Reading the interface between an antibody and a PASTA domain-containing protein

The starting design was an antibody Fv that sat across a helical patch and the neighbouring loops of its target, a PASTA domain-containing protein from Mycobacteriaceae. All structures and binding effects described here were predicted by computer, and none was measured in a laboratory.

Target sequence: MAPTRTVTAHPQAVIVMPELRGMYWTDAEPALRTLGWTGVLSKAPDLPNSPYRKNQIAAQIPAPGQVIAGDAVITLQFAN

Starting design: VH: EVQLVQSGAEVKKPGSSVKVSCKASGGNFNKHKFSWVRQAPGQGLEWMGAIMPIFGFTNYAQKFQGRVTITADESTSTAYMELSSLRSEDTAVYYCARGRLESRYFDYWGQGTLVTVSS VL: NFMLTQPHSVSESPGKTVTISCTRSSGSITSGDVQWYQQRPGSAPTTVIYENSKRRSGVPDRFSGSIDSSSNSASLTISGLKTEDEADYYCQSLADSGGTNVFGGGTKLTVL

Predicted complex (target, then binder):
Amino acid sequence: MAPTRTVTAHPQAVIVMPELRGMYWTDAEPALRTLGWTGVLSKAPDLPNSPYRKNQIAAQIPAPGQVIAGDAVITLQFAN
Amino acid sequence: EVQLVQSGAEVKKPGSSVKVSCKASGGNFNKHKFSWVRQAPGQGLEWMGAIMPIFGFTNYAQKFQGRVTITADESTSTAYMELSSLRSEDTAVYYCARGRLESRYFDYWGQGTLVTVSS
Amino acid sequence: NFMLTQPHSVSESPGKTVTISCTRSSGSITSGDVQWYQQRPGSAPTTVIYENSKRRSGVPDRFSGSIDSSSNSASLTISGLKTEDEADYYCQSLADSGGTNVFGGGTKLTVL
Repeated sequence: MAPTRTVTAHPQAVIVMPELRGMYWTDAEPALRTLGWTGVLSKAPDLPNSPYRKNQIAAQIPAPGQVIAGDAVITLQFAN
Repeated sequence: EVQLVQSGAEVKKPGSSVKVSCKASGGNFNKHKFSWVRQAPGQGLEWMGAIMPIFGFTNYAQKFQGRVTITADESTSTAYMELSSLRSEDTAVYYCARGRLESRYFDYWGQGTLVTVSS
Repeated sequence: NFMLTQPHSVSESPGKTVTISCTRSSGSITSGDVQWYQQRPGSAPTTVIYENSKRRSGVPDRFSGSIDSSSNSASLTISGLKTEDEADYYCQSLADSGGTNVFGGGTKLTVL
């Protein structure tokens, strides 16, 4: 079952931030876009010595469950 | 204990459509993504597309864009693939395959569904 | 878009070692994971190697996977060949963007 939210170009919609940790950007980006996200990714420096595999999302801002604007900047940290 | 059980074989005429089901058990349906992979007689594996049910996101191989529709029903833990405008070259075994959202590999495969397109 | 190229067939005698190559046409072999699937006649594929070199539970340790960035390829190596290893083998990797899956053309392994 798809997430319940459909985003239009007008007016600005909101998104409930999903759990992205453990995913790769190749899946996470289309997932976010499907939820209606139109913002930009801010990439934090990679996390060394992580329990996650290289290039998995290790941390996210905003946290899962937070309501965000559809055009919000999302910050992700990837494992190295 | 993880099982992907697909619907039975089908015989179809050119120009018609087919819808194959893939019922998943033994796992959390929404923590997985489901792909459809076909294999024509004597040929290799060909990825057709996938769905991430929790997001409602579908992705189709360019070759099938416009003819394939992949859907999912969380309440029955079932993924579906529908292929329209069938032609004889669509005769193949169609497999569903599952992977965890955090993985880039398929961990389980369905038994396959033979679709025969003949006039 | 990239292709994964495998030899059409390979053969070797029982007890010997065979290596099946999987060469990526563009972009780096290291940018995605490489998986290997075994398909016996009349059966669905099964996963034998995932994440480049990890064996699925129940797969004998005579199966191994590796990556060679200098040749932009992956390899499946099967040592101590047994007649039950006779099957088709497919490599698979994920595209760098767009989330598409790419399979190699497949290799028929014959154990003579």

HC and LC mark the antibody's heavy and light chains, and numbering is sequential along each chain. In CDR-H2, HC Met52 lay against target Asp27 and Ala31, HC Phe55 covered target Pro18, Met23, Ala31 and Leu35, and HC Phe57 rested on target Pro30 and Thr34. HC Lys33 in CDR-H1 formed a salt bridge with target Asp27. In CDR-H3, HC Glu102 met target Gly22 and made a backbone hydrogen bond to target Gln56, while HC Arg104 leaned on target Tyr24. LC Asp33 and LC Glu51 both formed salt bridges with target Arg53, which also had the like charge of LC Lys54 nearby.

The first trial, LC E51Y/G99L, improved the modelled interface. In CDR-L2, LC Tyr51 still lay against target Arg53 but gave up the salt bridge. In CDR-L3, LC Leu99 brushed target Thr26, Asp27 and Pro30, where glycine had made no steady contact. HC Arg104 also gained a hydrogen bond to target Thr26, and LC Lys54 was no longer close to target Arg53. These changes may have outweighed the lost salt bridge, though neither mutation can take the credit alone. Both were carried forward.

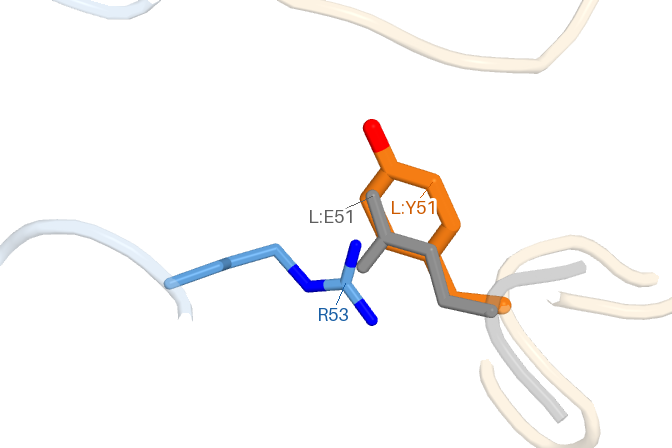
LC E51Y beside target Arg53, with the old side chain in gray, the new one in orange and the target in blue. Dashes in these pictures mark polar contacts in a single prediction; a bond that most other predictions lack is treated as absent in the text.

With HC F55V/L101E/R104E, the modelled interface deteriorated sharply against the best design so far, and no reliable pose emerged. Valine probably could not cover the hydrophobic patch under HC Phe55. The glutamates replaced HC Leu101, which had grazed target Met23 and Asp27, and HC Arg104, so they may also have brought unwelcome negative charge near that aspartate.

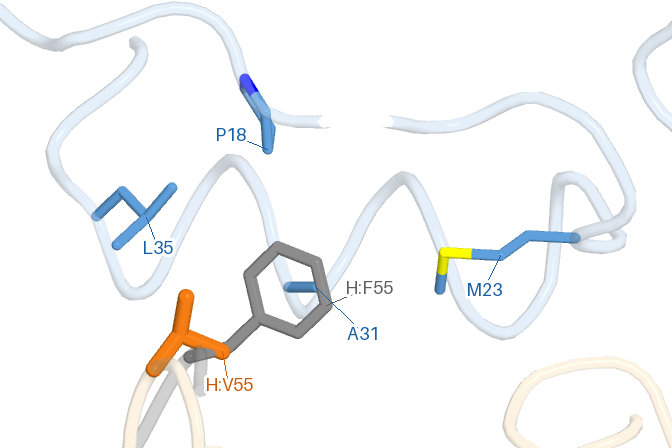
HC F55V, laid onto the earlier pose, with target Pro18, Met23, Ala31 and Leu35.

HC F57S with LC D33N/L99I brought a large deterioration, and the antibody could not be placed with confidence. Serine lacks the ring that had rested on target Pro30 and Thr34, and neutral asparagine cannot form the salt bridge to target Arg53. Either loss seems more serious than reshaping the lightly engaged LC Leu99, but the trial did not separate them.

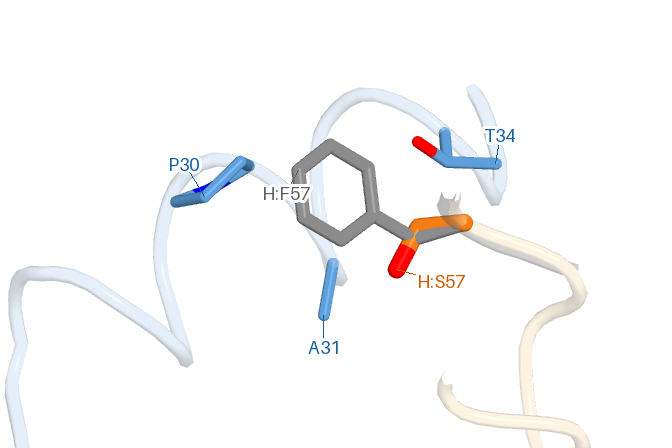
HC F57S, laid onto the earlier pose, with target Pro30, Ala31 and Thr34.

The modelled interface also deteriorated greatly under LC A95L/S97D. In CDR-L3, LC Ala95 had made no steady target contact, and LC Ser97 had only skimmed target Thr26. Such sparse contacts do not explain why the pose became uncertain, although a bulkier residue at LC position 95 might have disturbed the loop.

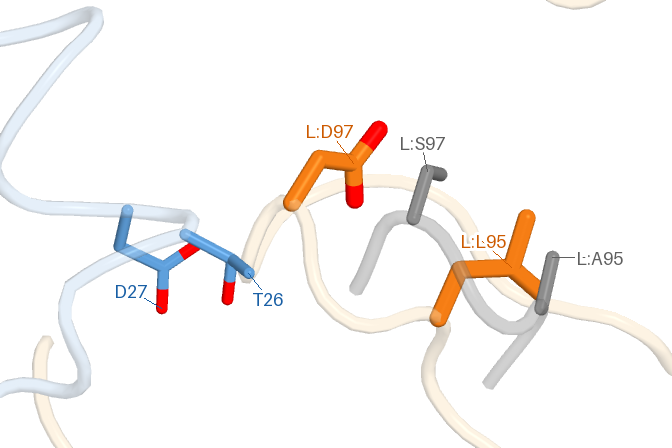
LC A95L/S97D, laid onto the earlier pose, near target Thr26 and Asp27.

Pairing HC E102I with LC Y51V made the modelled interface much worse and left no dependable pose. HC Glu102 had engaged target Gly22 and Gln56, and LC Tyr51 had lain along target Arg53. Branched, purely hydrophobic side chains may have been a poor match for one or both of these polar surroundings.

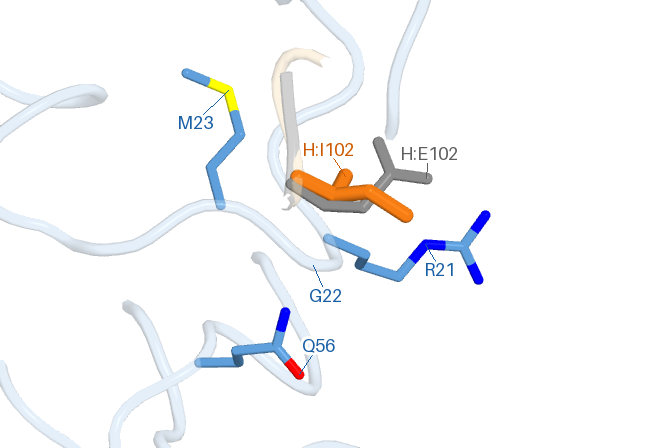
HC E102I with target Arg21, Gly22, Met23 and Gln56.

A trial of HC F57V with LC D33W led to a steep deterioration, with no trustworthy placement. Valine offers target Pro30 and Thr34 less surface than phenylalanine does. In CDR-L1, tryptophan put a bulky neutral ring where a small acid had paired with target Arg53, so two separate contacts were at risk.

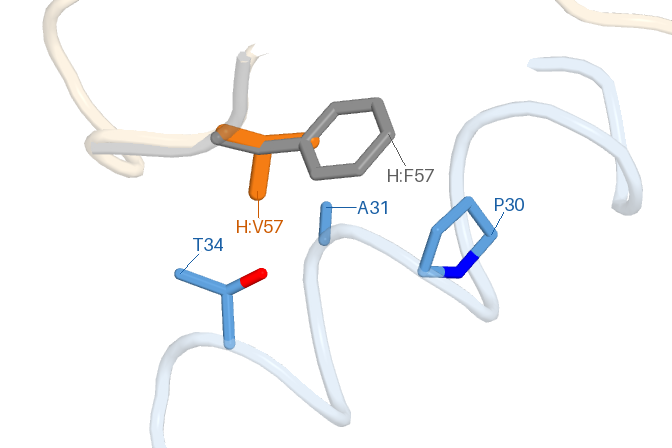
HC F57V, laid onto the earlier pose, with target Pro30, Ala31 and Thr34.

When HC F57I was combined with LC G98E, the modelled interface deteriorated severely and the pose was again unresolved. Isoleucine is hydrophobic but lacks the flat face that HC Phe57 had offered the target helix. LC Gly98 had lightly touched target Thr26 and Asp27, so a glutamate there may have been crowded or repelled.

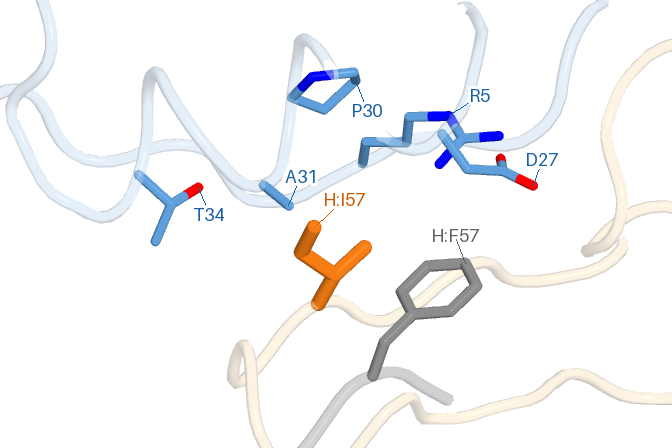
HC F57I with target Arg5, Asp27, Pro30, Ala31 and Thr34.

HC G56N with LC D33K/Y51R caused the modelled interface to deteriorate. The antibody adopted a different pose, in which LC Lys33 and LC Arg51 formed salt bridges with target Asp71, and HC Asn56 lost the faint contact that glycine had made with target Thr34. Two positive charges facing target Arg53 plausibly disfavored the original site. The new salt bridges did not amount to a better interface.

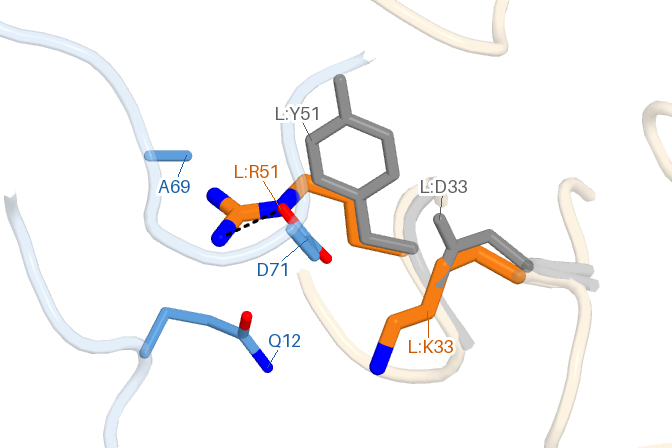
LC D33K/Y51R with target Gln12, Ala69 and Asp71, the old binder laid onto the new pose.

A large deterioration followed LC Y51P/S97D, which also changed the pose. LC Pro51 had no steady contact where tyrosine had met target Arg53, and LC Asp97 made a backbone hydrogen bond to target Ser42 in place of serine's light touch on target Thr26. Proline removes the aromatic ring and restricts the backbone, either of which could have unsettled CDR-L2.

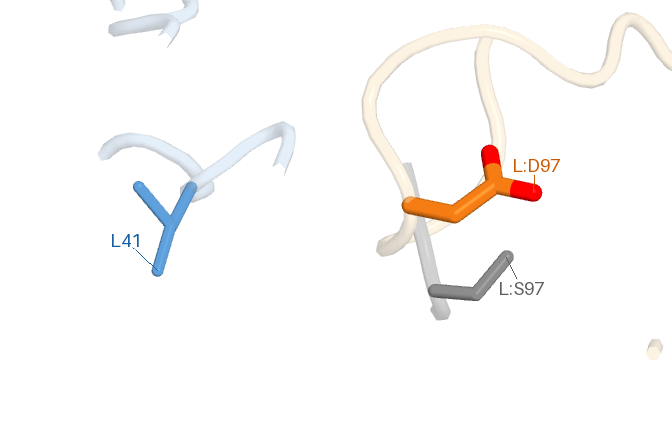
LC S97D near target Leu41, the old binder laid onto the new pose.

With HC K33R/R104I and LC Y51W, the modelled interface became far worse, and no convincing pose was found. Isoleucine cannot supply side-chain hydrogen bonds where HC Arg104 had engaged target Tyr24 and Thr26. The other mutations kept a positive charge for target Asp27 and a ring for target Arg53, but both added bulk that may not have fitted.

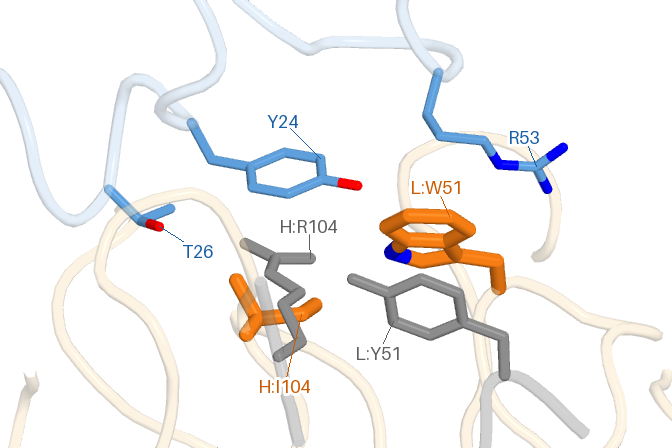
HC R104I and LC Y51W with target Tyr24, Thr26 and Arg53.

HC F55L/R104S with LC Y51F produced a marked deterioration and an uncertain pose. Each mutation took something away: the ring over the hydrophobic patch around target Leu35, the long side chain against target Tyr24, and a hydroxyl from the ring beside target Arg53. Reduced packing is a reasonable explanation, though it cannot be assigned to one position.

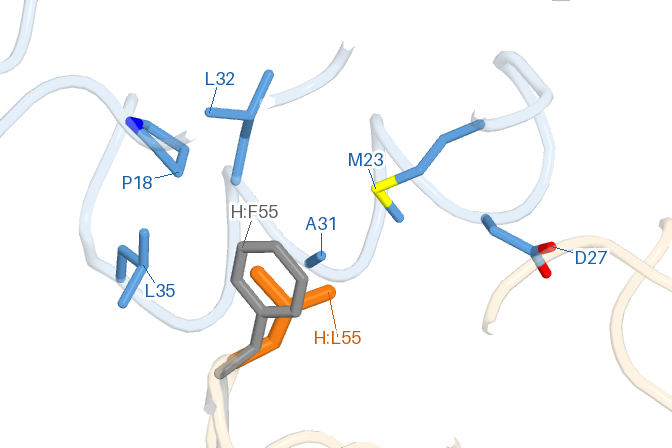
HC F55L, laid onto the earlier pose, with target Pro18, Met23, Ala31, Leu35 and their neighbours.

The modelled interface deteriorated heavily with HC F55L/F57V/R104N, which gave no reliable placement. Both CDR-H2 phenylalanines became smaller aliphatic residues, and asparagine shortened the reach toward target Tyr24 and Thr26. The result fitted the idea that this surface needs large side chains to cover it.

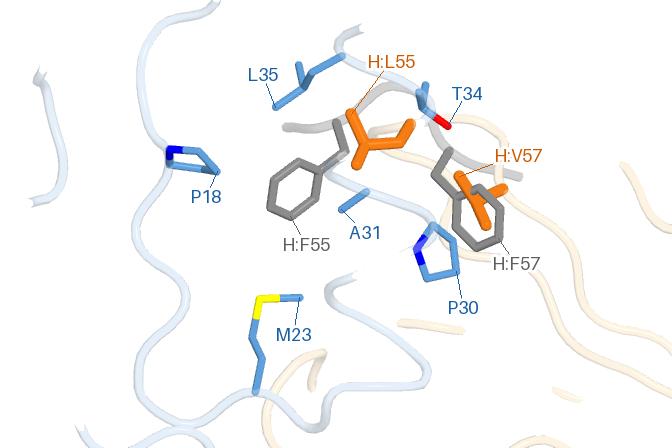
HC F55L/F57V with target Pro18, Met23, Pro30, Ala31, Thr34 and Leu35.

LC G98L/L99Y left the modelled interface much poorer. LC Tyr99 pressed on target Thr26 and Pro30 more fully than leucine had, but the pose shifted. LC Leu98 lost glycine's light contacts with target Thr26 and Asp27, and HC Arg104 lost its hydrogen bond to target Thr26. Extra bulk in CDR-L3 seems to have gained local packing at the expense of the wider fit.

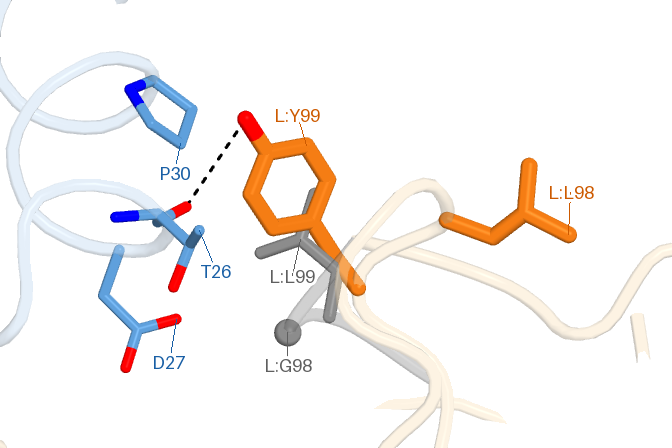
LC G98L/L99Y with target Thr26, Asp27 and Pro30.

Under LC D33E/Y51W, the modelled interface deteriorated. LC Glu33 kept the salt bridge to target Arg53, and LC Trp51 still lay against that residue. Elsewhere, HC Phe57 gained contact with target Ala31, and HC Arg104 replaced HC Lys33 as the salt-bridge partner of target Asp27. The larger light-chain residues may have forced a less favorable arrangement across the interface.

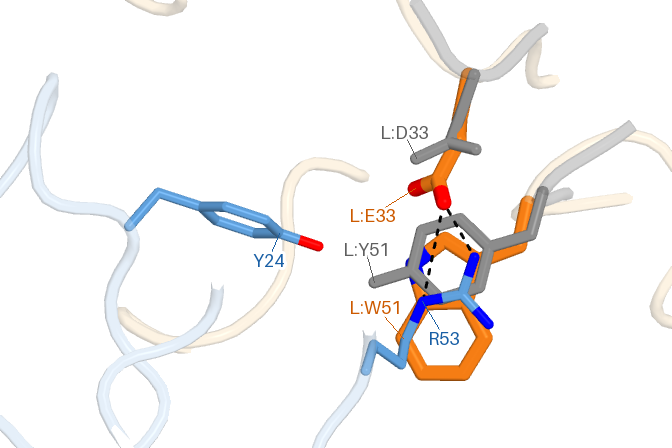
LC D33E/Y51W with target Tyr24 and Arg53.

HC E102D with LC Y51F made the modelled interface deteriorate sharply. HC Asp102 retained the contact with target Gly22 and the backbone hydrogen bond to target Gln56, and LC Phe51 stayed against target Arg53. The contacts do not explain this result, a reminder that conservative mutations can be costly in a prediction.

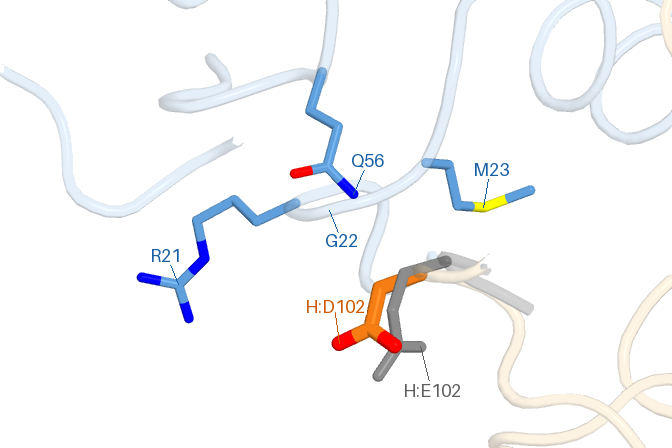
HC E102D with target Arg21, Gly22, Met23 and Gln56.

The outcome of HC M52R/F55V was a large deterioration, without a credible pose. HC Met52 had lain against target Asp27, with which an arginine could in principle pair. Any such attraction was apparently outweighed by a poor fit of the long, charged side chain, the loss of the HC Phe55 ring, or both.

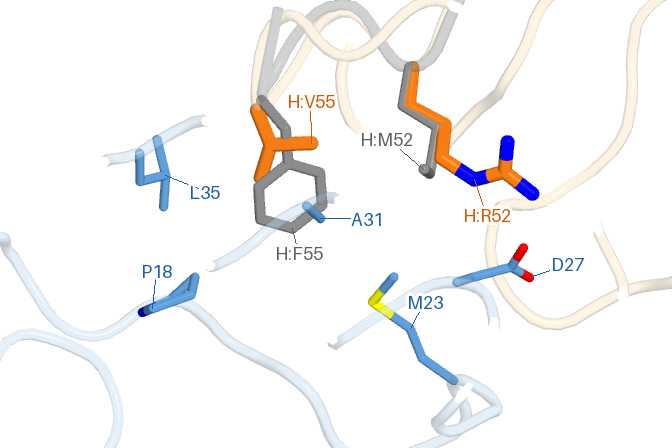
HC M52R/F55V, laid onto the earlier pose, with target Pro18, Met23, Asp27, Ala31 and Leu35.

HC H32N/E102T with LC Y51E improved the modelled interface over the best design so far, which was still that of the first trial. Returning to LC Glu51 restored the second salt bridge to target Arg53, although LC Lys54 again came near that arginine. HC Thr102 preserved the contacts with target Gly22 and Gln56, and HC position 32 had no steady contact before or after. The salt bridge is a plausible contributor, but it was not tested alone. All three mutations were kept.

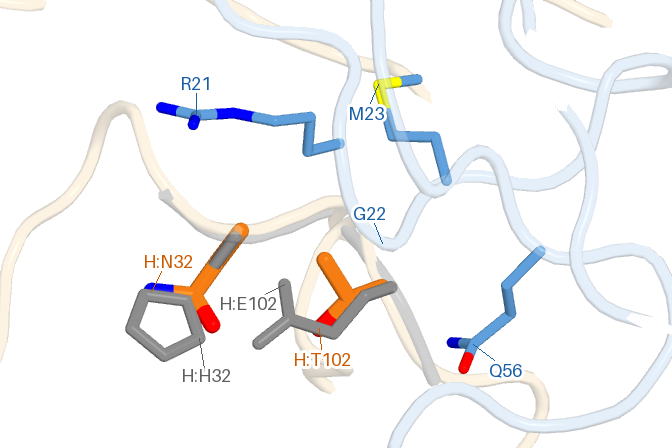
HC H32N/E102T with target Arg21, Gly22, Met23 and Gln56.

On adding HC I54E and LC S97D to that design, the modelled interface improved, and both mutations were retained. HC Glu54 just reached target Pro18, where isoleucine had made no steady contact, and LC Asp97 skimmed target Thr26 as serine had. These faint contacts do not account for the gain. LC S97D had appeared in two much poorer variants, so those results probably depended on the accompanying mutations or the background.

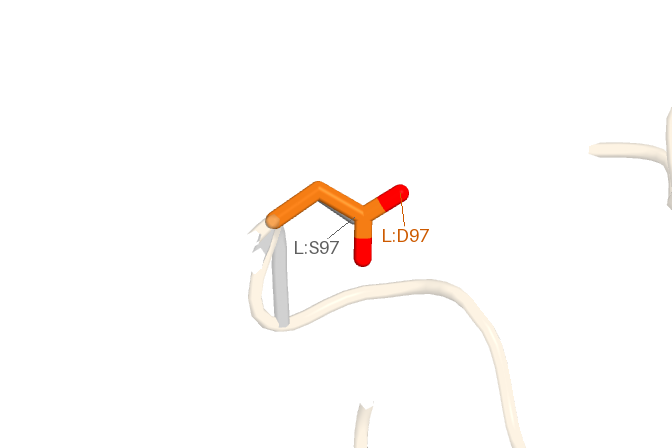
LC S97D, with no target residue close enough to be drawn.

This variant was the best overall, with a modelled interface far better than that of the start. It carried HC H32N/I54E/E102T and LC S97D/G99L, with LC position 51 back at its starting glutamate.

Final design: VH: EVQLVQSGAEVKKPGSSVKVSCKASGGNFNKNKFSWVRQAPGQGLEWMGAIMPEFGFTNYAQKFQGRVTITADESTSTAYMELSSLRSEDTAVYYCARGRLTSRYFDYWGQGTLVTVSS VL: NFMLTQPHSVSESPGKTVTISCTRSSGSITSGDVQWYQQRPGSAPTTVIYENSKRRSGVPDRFSGSIDSSSNSASLTISGLKTEDEADYYCQSLADDGLTNVFGGGTKLTVL

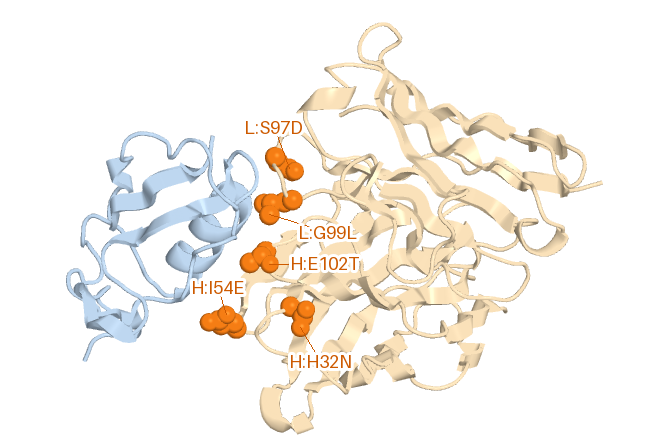
The whole final complex, with the target in pale blue, the binder in pale orange and the side chains that differ from the start as orange spheres.

Against this target, the predictions favored a hydrophobic CDR-H2 surface supported by matched charges. In the confidently modelled final complex, HC Phe55 covered target Pro18, Ala31 and Leu35, HC Phe57 covered target Pro30 and Thr34, and HC Met52 met target Asp27 and Ala31. Positive HC Lys33 paired with target Asp27, while acidic LC Asp33 and LC Glu51 paired with target Arg53. In CDR-H3, the favored residues were the long, hydrogen-bonding HC Arg104 at target Tyr24 and Thr26, and threonine or glutamate at HC position 102, with its backbone hydrogen bond to target Gln56.

Because mutations always came in groups, the cautions for single positions are inferences. The predictions disfavored variants that shrank either CDR-H2 phenylalanine, replaced HC Arg104, faced target Arg53 with positive charges, or enlarged LC Ala95 or LC Gly98. They favored keeping the two aromatic rings and the complementary charges in place, while leaving some freedom at the rim of the interface.